# Designing a nanobody against the phosphocarrier protein HPr

The target is HPr, a small bacterial protein that relays phosphoryl groups in the phosphotransferase system. The binding site spans a helical face, the neighbouring strands and nearby loops.

Target sequence: MKHEQTFTIINRLGLHARAAAKFVTTASQFNADIHVSRDSRQVNGKSIMGVMMLAAAKGTEIEVTAEGDDAESALQAIGELIANFFGEGQ

Starting nanobody (VHH) sequence: EVQLLESGGGEVQPGGSLRLSCAASGFTVSSYAMSWYRQAPGKQREWVSTIPSIGLTHYAESVKGRFTISRDNAKNTLYLQMSSLRAEDTAVYYCARLDLDFSPGTKATPELVWGQGTLVTVKP

Predicted structure:
Amino acid sequence: MKHEQTFTIINRLGLHARAAAKFVTTASQFNADIHVSRDSRQVNGKSIMGVMMLAAAKGTEIEVTAEGDDAESALQAIGELIANFFGEGQ
Amino acid sequence: EVQLLESGGGEVQPGGSLRLSCAASGFTVSSYAMSWYRQAPGKQREWVSTIPSIGLTHYAESVKGRFTISRDNAKNTLYLQMSSLRAEDTAVYYCARLDLDFSPGTKATPELVWGQGTLVTVKP
């Protein structure tokens, strides 16, 4: 099944190297195909270089698409990570 | 009605241990990301730890290796096991539930639901 959700990047440093790594680690826990889009540019959500190339700063909206049996769980986990400031406290 | 009730705070010597509890009612703790925050006198509330609904726990650098977040789904209770306590750990500790609204075509908006807090004092 295919699920989509828009998230706002809220951590101070945005999708920089450490946040991108945590995104990919979280996404890679799921079998679903995961893609991330910003301004119509789409990247593989399980690729650190892909996620970093979005250059998503604080305040940027990204669309996450997950397709597979665990797609809903993947979006839940990603949403929780973003809302927790990628574990950065800010 | 959603309620978060923290307990287990108290006075402790440096190097000591405490276990904080957060009894939840009105929802199932395993369905949400649950967090601990703390607020020291005169400071802003700061994040301590999060246990997501799915996946690995997260910790602030200042507590990594000393604090462990966990939950007991049968008791619907969140825990924070604190060890090797230091004077700078003195604070009111708050339990929080992360609310996310997932809707197609809209953006998720995170909000926190807070407990009342429990005071931890580590003697100088």
């Amino acid at each position: 099944m295919k699920h989509e959700q828009t998230f706002t990047i809220i951590n101070r440093l945005g999708l920089h190297a450490r946040a991108a790594a945590k995104f990919v680690t979280t996404a890679s826990q799921f079998n679903a195909d995961i893609h991330v889009s910003r301004d119509s540019r789409q990247v593989n959500g399980k690729s650190i270089m892909g996620v970093m190339m979005l250059a998503a700063a604080k305040g940027t909206e990204i669309e996450v698409t997950a397709e597979g049996d665990d797609a809903e769980s993947a979006l839940q986990a990603i949403g929780e990570l973003i809302a927790n400031f990628f574990g950065e406290g800010q | 009605e959603v309620q978060l009730l923290e307990s287990g705070g108290g006075e402790v010597q440096p190097g000591g241990s405490l276990r904080l509890s957060c009894a939840a009612s009105g929802f199932t703790v395993s369905s949400y990301a649950m967090s601990w925050y703390r607020q020291a006198p005169g400071k802003q509330r700061e994040w301590v730890s999060t246990i997501p609904s799915i996946g690995l726990t997260h910790y602030a650098e200042s507590v990594k290796g000393r604090f462990t977040i966990s939950r007991d789904n049968a008791k619907n209770t969140l825990y924070l096991q604190m060890s090797s306590l230091r004077a700078e750990d003195t604070a009111v500790y708050y339990c929080a539930r992360l609310d996310l609204d997932f809707s197609p075509g809209t953006k998720a908006t995170p909000e926190l639901v807070w407990g009342q807090g429990t005071l931890v004092t580590v003697k100088p």

All structures and outcomes here come from computation, and none has been measured. Residues are numbered sequentially along each chain, without an antibody numbering scheme. Every mutation is in the binder, and each mutant is built on, and compared with, the best design so far.

## 1. What does A33L do in CDR1?

Predicted affinity is lower with A33L. The binder's Ala33 rests against target Glu80, and leucine reaches target Asn84 as well. The extra contact brings no benefit, perhaps because the larger side chain crowds this spot. Alanine stays.

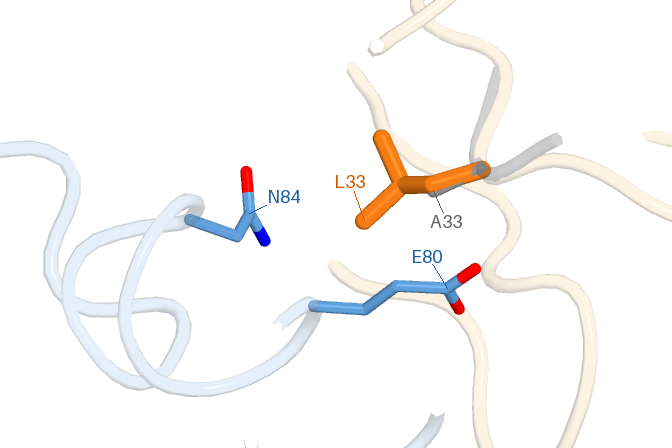
A33L is shown beside target Glu80 and Asn84, with the old side chain gray, the new one orange and target residues blue. Here and below, any dashes link polar atoms that lie close in one sampled model; some don't hold up in repeat predictions, and the text doesn't count them.

## 2. How does P52L in CDR2 fare?

P52L gives a large predicted gain and is carried forward. The binder's Pro52 only grazes target Glu80, whereas leucine lies against both Glu80 and Leu81, plausibly burying more nonpolar surface. Elsewhere, the backbone of binder Ser31 gains a hydrogen bond to target Gln76, binder His58 meets target Lys22, and binder Ile54 leaves target Ser73.

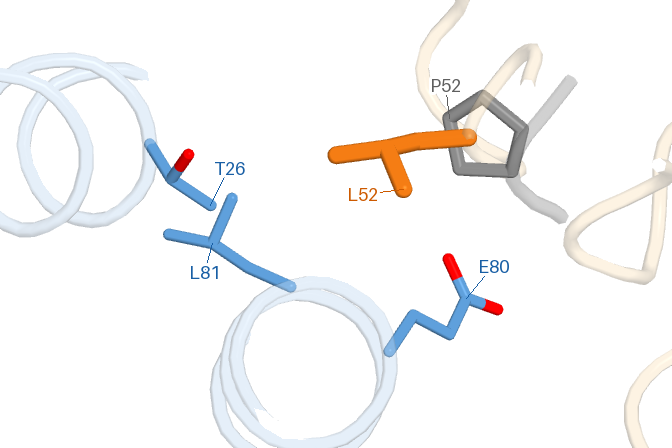
P52L is shown with target Thr26, Glu80 and Leu81.

## 3. What happens with K107P in CDR3?

K107P leaves predicted affinity about the same. Proline gives up the salt bridge between binder Lys107 and target Glu61 but still touches target Thr6 and Glu61. The charge pair seems to add little, as is common near solvent. The mutant is set aside.

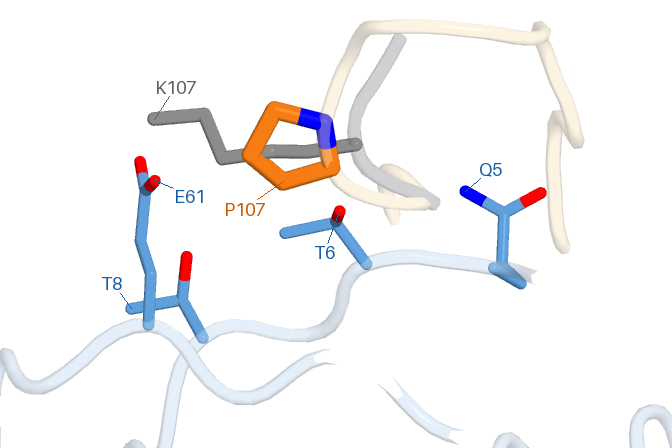
K107P is shown with target Gln5, Thr6, Thr8 and Glu61.

## 4. Does Y32F in CDR1 make a difference?

Y32F is predicted to be harmless, with no gain, so tyrosine stays. Either ring only brushes target Glu80, which suggests that the tyrosine hydroxyl has little to do at the interface.

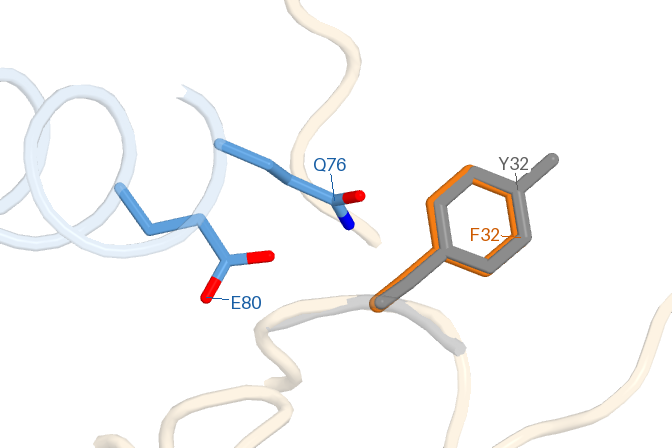
Y32F is shown near target Gln76 and Glu80.

## 5. What is the effect of L98Y in CDR3?

The L98Y mutant is predicted to bind about equally well and is not kept. Binder Leu98 contacts target Glu80 and Ala83, while tyrosine contacts Ala83 and Asn84 and hydrogen-bonds to the latter. Binder His58 and Phe102 gain contacts, but binder Trp47, Thr106 and Ala108 lose hydrogen bonds. These shifts may cancel out.

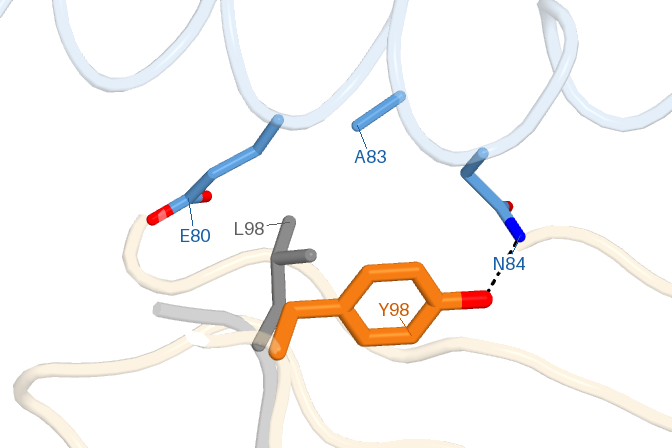
L98Y is shown with target Glu80, Ala83 and Asn84.

## 6. How does S103A in CDR3 compare?

Predicted binding is essentially unchanged by S103A. Serine and alanine both make only glancing contact with target Gln5, so the hydroxyl appears dispensable. The best design so far retains serine.

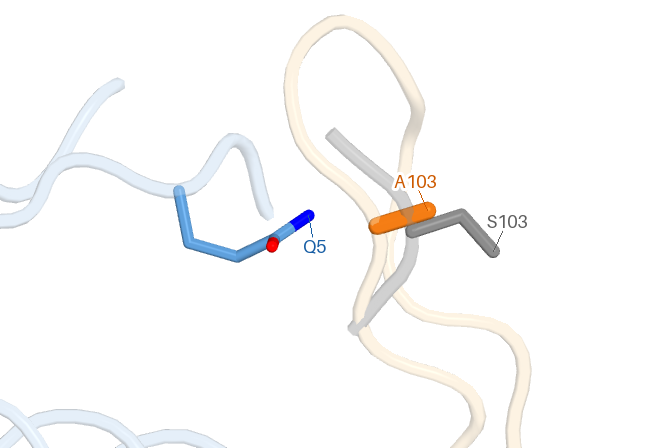
S103A is shown next to target Gln5.

## 7. What follows from L52A?

The L52A mutant is expected to be a weaker binder, and leucine stays. Alanine no longer reaches target Leu81 and scarcely meets Glu80, while binder His58 loses contact with target Lys22. This suggests that leucine's advantage comes from its side chain filling space, beyond any effect of removing proline.

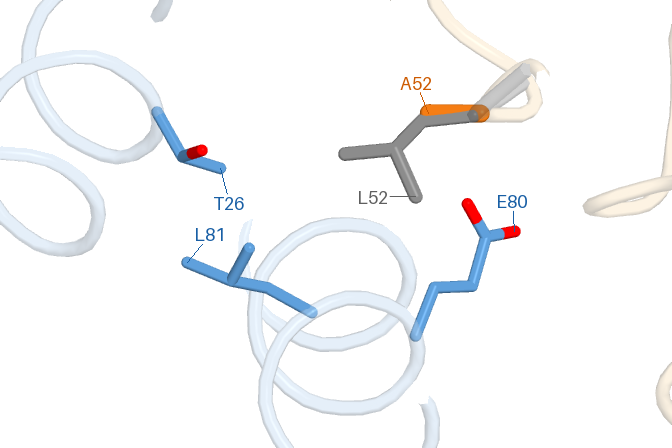
L52A is shown with target Thr26, Glu80 and Leu81.

## 8. What does L112R do in CDR3?

L112R is predicted to be helpful and joins P52L in the best design so far. Binder Leu112 has no consistent contact with the target, but arginine hydrogen-bonds to the backbone of target Ala83. Its long side chain, tipped with hydrogen-bond donors, probably suits an exposed carbonyl near the helix end.

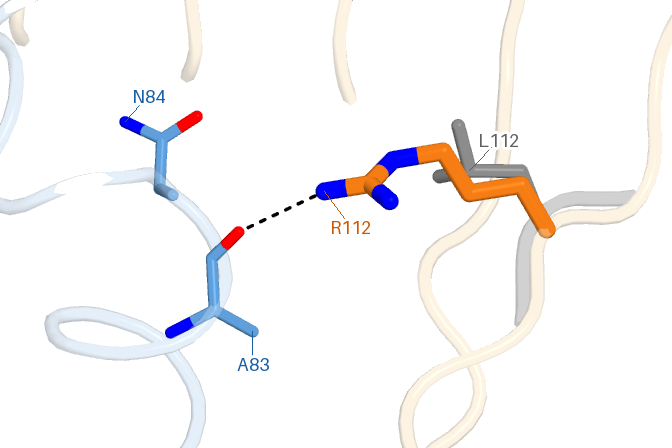
L112R is shown with target Ala83 and Asn84.

## 9. Does S35T in CDR1 matter?

S35T brings a predicted loss and is dropped. Serine and threonine both sit at the edge of contact with target Asn84, so the contacts do not explain the result.

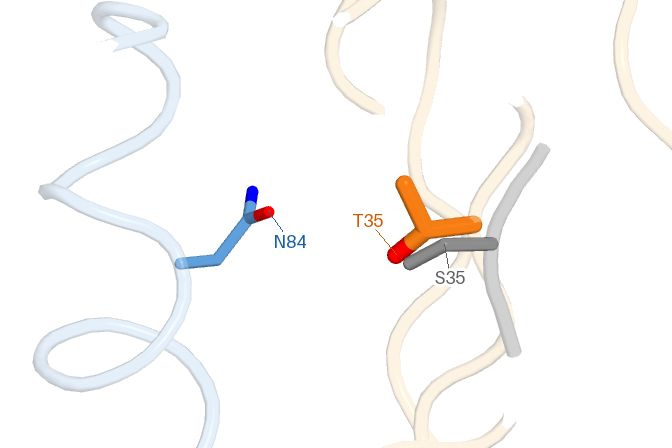
S35T is shown beside target Asn84.

## 10. How does the pair S53Y+L100N fare?

Predicted affinity is far lower with S53Y+L100N, and neither mutation is kept. In CDR2, tyrosine loses serine's side-chain hydrogen bond to target Glu80, although it bonds to target Ser73 and spreads along that helix. In CDR3, asparagine gives up leucine's packing against target Gly79 and Glu80, and neighbouring loop contacts rearrange. Either mutation, or both, could be responsible.

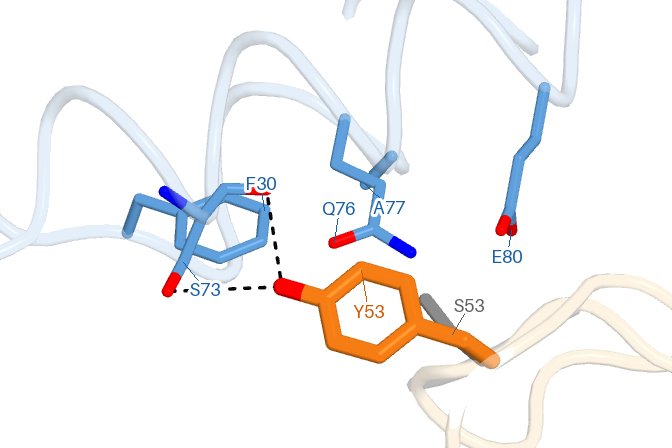
S53Y is shown with target Phe30, Ser73, Gln76, Ala77 and Glu80.

## 11. What comes of H58F+F102L?

H58F+F102L is predicted to bind about as well as the best design so far and is not adopted. At binder position 58, phenylalanine keeps contact with target Lys22 and trades Gly87 for Leu81. At binder position 102, leucine still meets target Gln5, Phe7 and Gln76 but misses Leu75. Both positions may be tolerant, or the effects may offset each other.

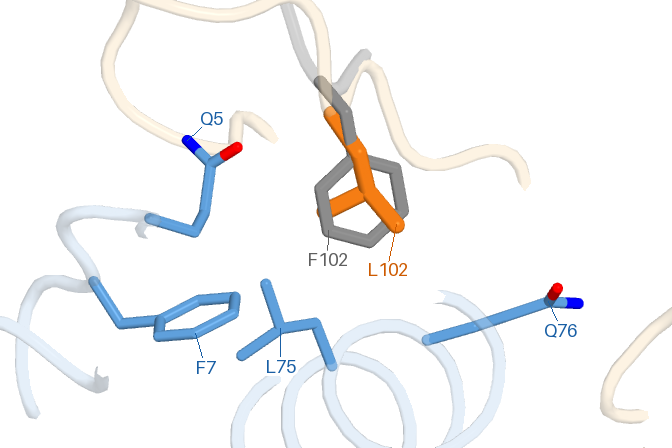
F102L is shown with target Gln5, Phe7, Leu75 and Gln76.

## 12. What happens with T50N in CDR2?

T50N is predicted to be very harmful, so threonine stays. Binder Thr50 both touches and hydrogen-bonds to target Asn84, whereas asparagine only touches it. The binder's framework residue Trp47 also loses its bond to Asn84, and a new one from binder Arg112 apparently fails to compensate. Exact geometry seems to matter more here than polarity alone.

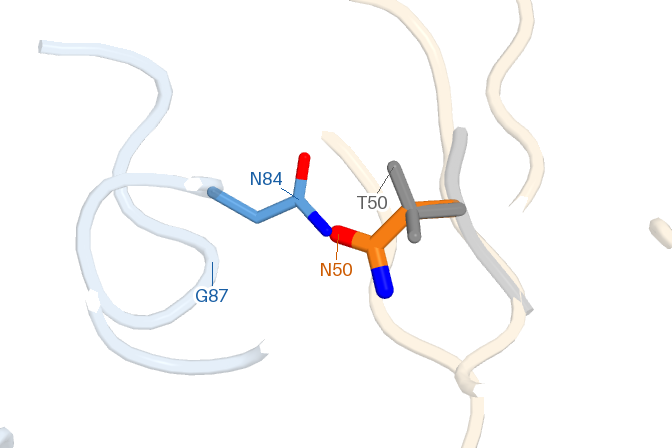
T50N is shown with target Asn84 and Gly87.

## 13. What is the effect of S53I?

S53I causes a large predicted loss and is discarded. Isoleucine keeps the backbone hydrogen bond to target Glu80 and leans on Gln76 and Glu80, but it has no hydroxyl to offer the carboxylate. That missing bond is a likely cause. Binder Ser31 also loses its bond to target Gln76, and binder Ile54 its contact with target Ala77.

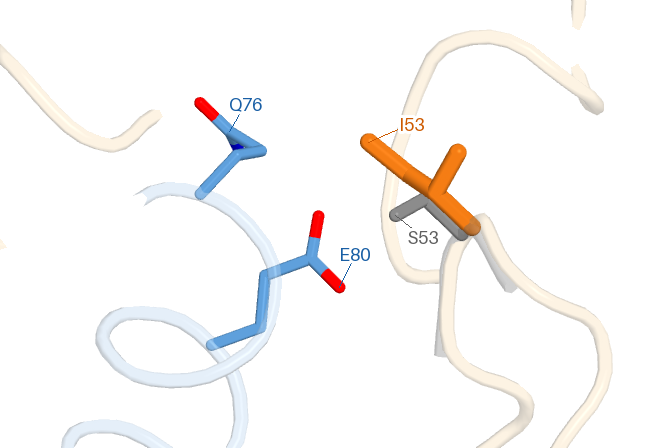
S53I is shown with target Gln76 and Glu80.

## 14. How does S35N+L52I compare?

The S35N+L52I mutant is predicted to bind worse and is not kept. Binder Asn35 makes a hydrogen bond to target Asn84 that serine lacks; binder Arg112 gains one too, while binder Trp47 loses its own. Isoleucine, like leucine, contacts target Glu80. The cost could lie in the rearranged bonds or in isoleucine's different branching.

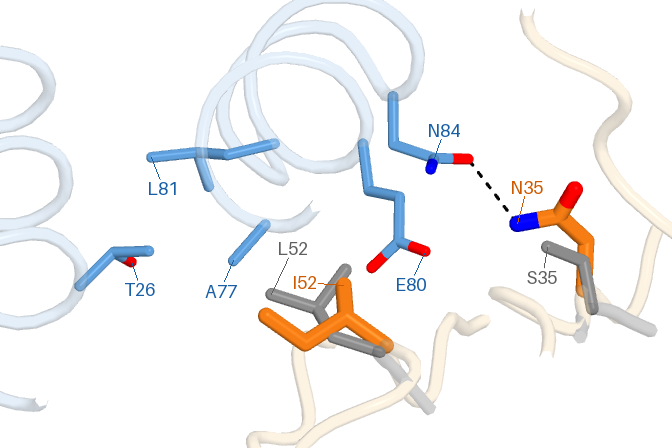
L52I and S35N are shown with target Thr26, Ala77, Glu80, Leu81 and Asn84.

## 15. What does A108L do in CDR3?

Predicted affinity holds roughly steady with A108L, and alanine stays. Leucine still lies against target Gln5 and Phe7, but the backbone-to-backbone hydrogen bond with target Thr6 disappears, along with contacts from binder Thr106 and Lys107. This stretch of the loop appears forgiving.

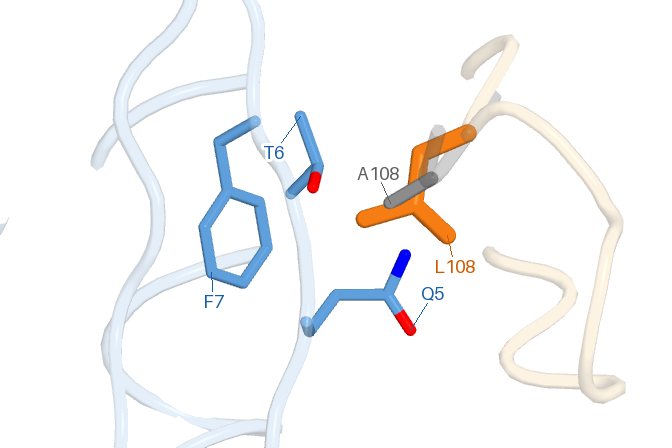
A108L is shown with target Gln5, Thr6 and Phe7.

## 16. What comes of K107P+P110A?

K107P+P110A is expected to be a stronger binder, and both mutations are carried forward. Binder Pro107 touches target Thr6 and Glu61 without lysine's salt bridge, and binder Ala110 largely gives up proline's contact with target Ala83. The backbone of binder Ser103 gains a hydrogen bond to target Gln5, while that of binder Ser31 loses one to target Gln76.

These contacts do not readily explain the gain, though moving the proline may favor a better-fitting loop shape. K107P alone is neutral in an earlier design and P110A is untested alone, so the credit goes to the pair.

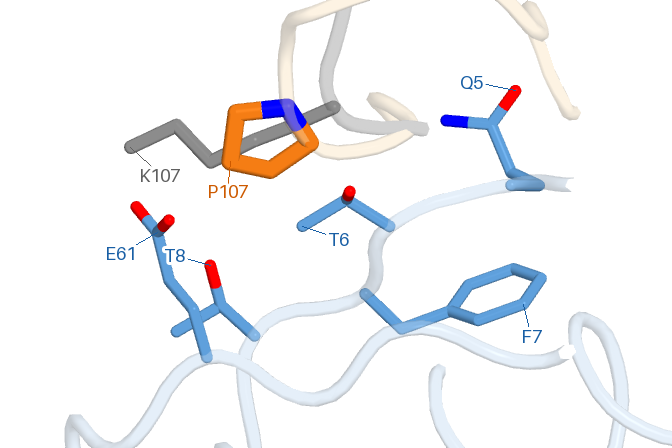
K107P is shown with target Gln5, Thr6, Phe7, Thr8 and Glu61.

## 17. How does A33N fare?

The A33N mutant is predicted to bind far worse, so alanine stays. Binder Ala33 sits against target Glu80, but the mutant cannot be placed reliably on the target, leaving its contacts unknown. Taken with A33L, this suggests too little room for a larger side chain, polar or not.

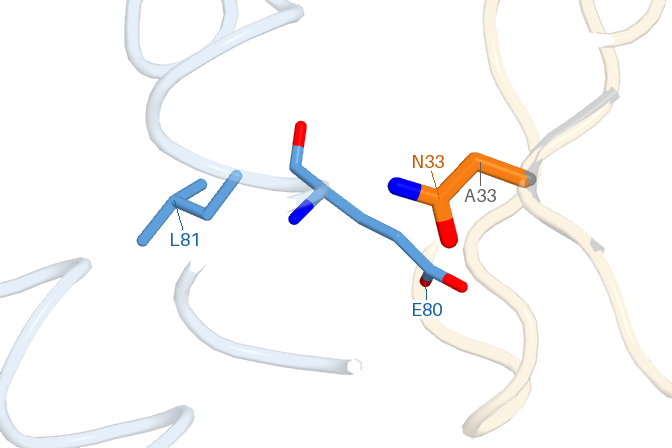
A33N is laid onto the earlier design's pose, beside target Glu80 and Leu81.

## 18. What happens with A33K+L100N?

A33K+L100N gives a large predicted loss and is dropped. It replaces binder Ala33, which touches target Glu80, and binder Leu100, which covers target Gly79 and Glu80. No trustworthy bound arrangement emerges. Lysine could in principle pair with glutamate, but its bulk, the loss of leucine's packing, or both may outweigh that attraction.

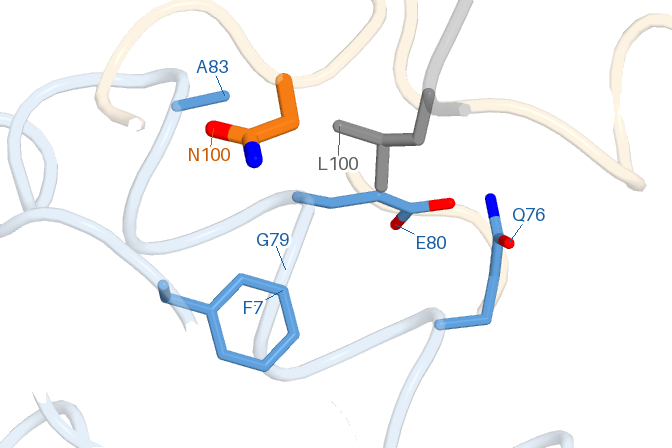
L100N is laid onto the earlier design's pose, with target Phe7, Gln76, Gly79, Glu80 and Ala83.

## 19. What is the effect of L100E+T106I?

L100E+T106I is expected to be a much weaker binder and is not adopted. Beforehand, binder Leu100 covers target Gly79 and Glu80, and the backbone of binder Thr106 bonds to target Gln5. The mutant's placement is too uncertain to read contacts from. A negative charge beside target Glu80 is a plausible cause, but its effect cannot be separated from that of T106I.

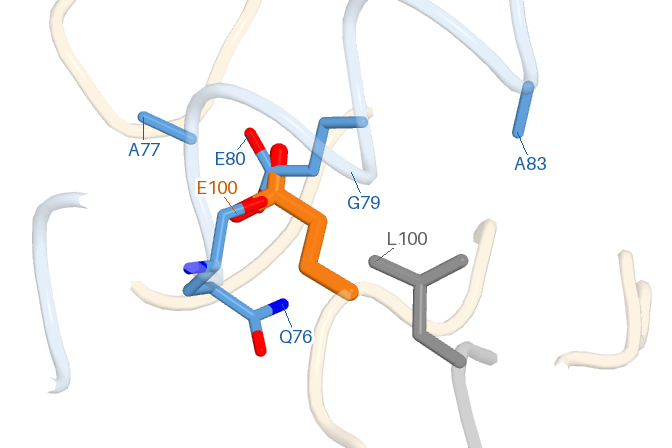
L100E is laid onto the earlier design's pose, with target Gln76, Ala77, Gly79, Glu80 and Ala83.

## Which design ranks highest?

The best design overall carries P52L+K107P+P110A+L112R. Its predicted affinity is far higher than that of the starting design, and its interface is modelled with confidence.

Final sequence: EVQLLESGGGEVQPGGSLRLSCAASGFTVSSYAMSWYRQAPGKQREWVSTILSIGLTHYAESVKGRFTISRDNAKNTLYLQMSSLRAEDTAVYYCARLDLDFSPGTPATAERVWGQGTLVTVKP

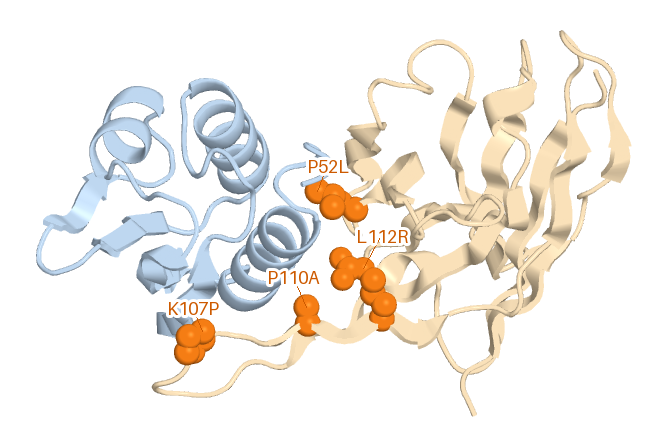
The whole final complex is shown with the target pale blue, the binder pale orange and the side chains that differ from the start as orange spheres.

## What does this target want from a binder?

The predictions favor a close fit around the target helix that carries Glu80 and Asn84. Around Glu80, that means a small alanine at binder position 33, a hydrogen-bonding serine at 53, and a leucine at 52 that reaches target Leu81. Binder Leu100 also looks worth keeping, although it is only ever replaced alongside another mutation. At the helix end, the favored arrangement has binder Thr50 and Trp47 bonding to target Asn84, and binder Arg112 bonding to the backbone of target Ala83.

The part of CDR3 facing the target's strands appears more tolerant. It needs no salt bridge to target Glu61, and predicted binding improves with proline at binder position 107 paired with alanine at 110.

In the binder, the predictions argue against larger side chains at 33 or 35, asparagine at 50, alanine or proline at 52, bulky replacements for Ser53 and, less certainly, polar or acidic residues at 100.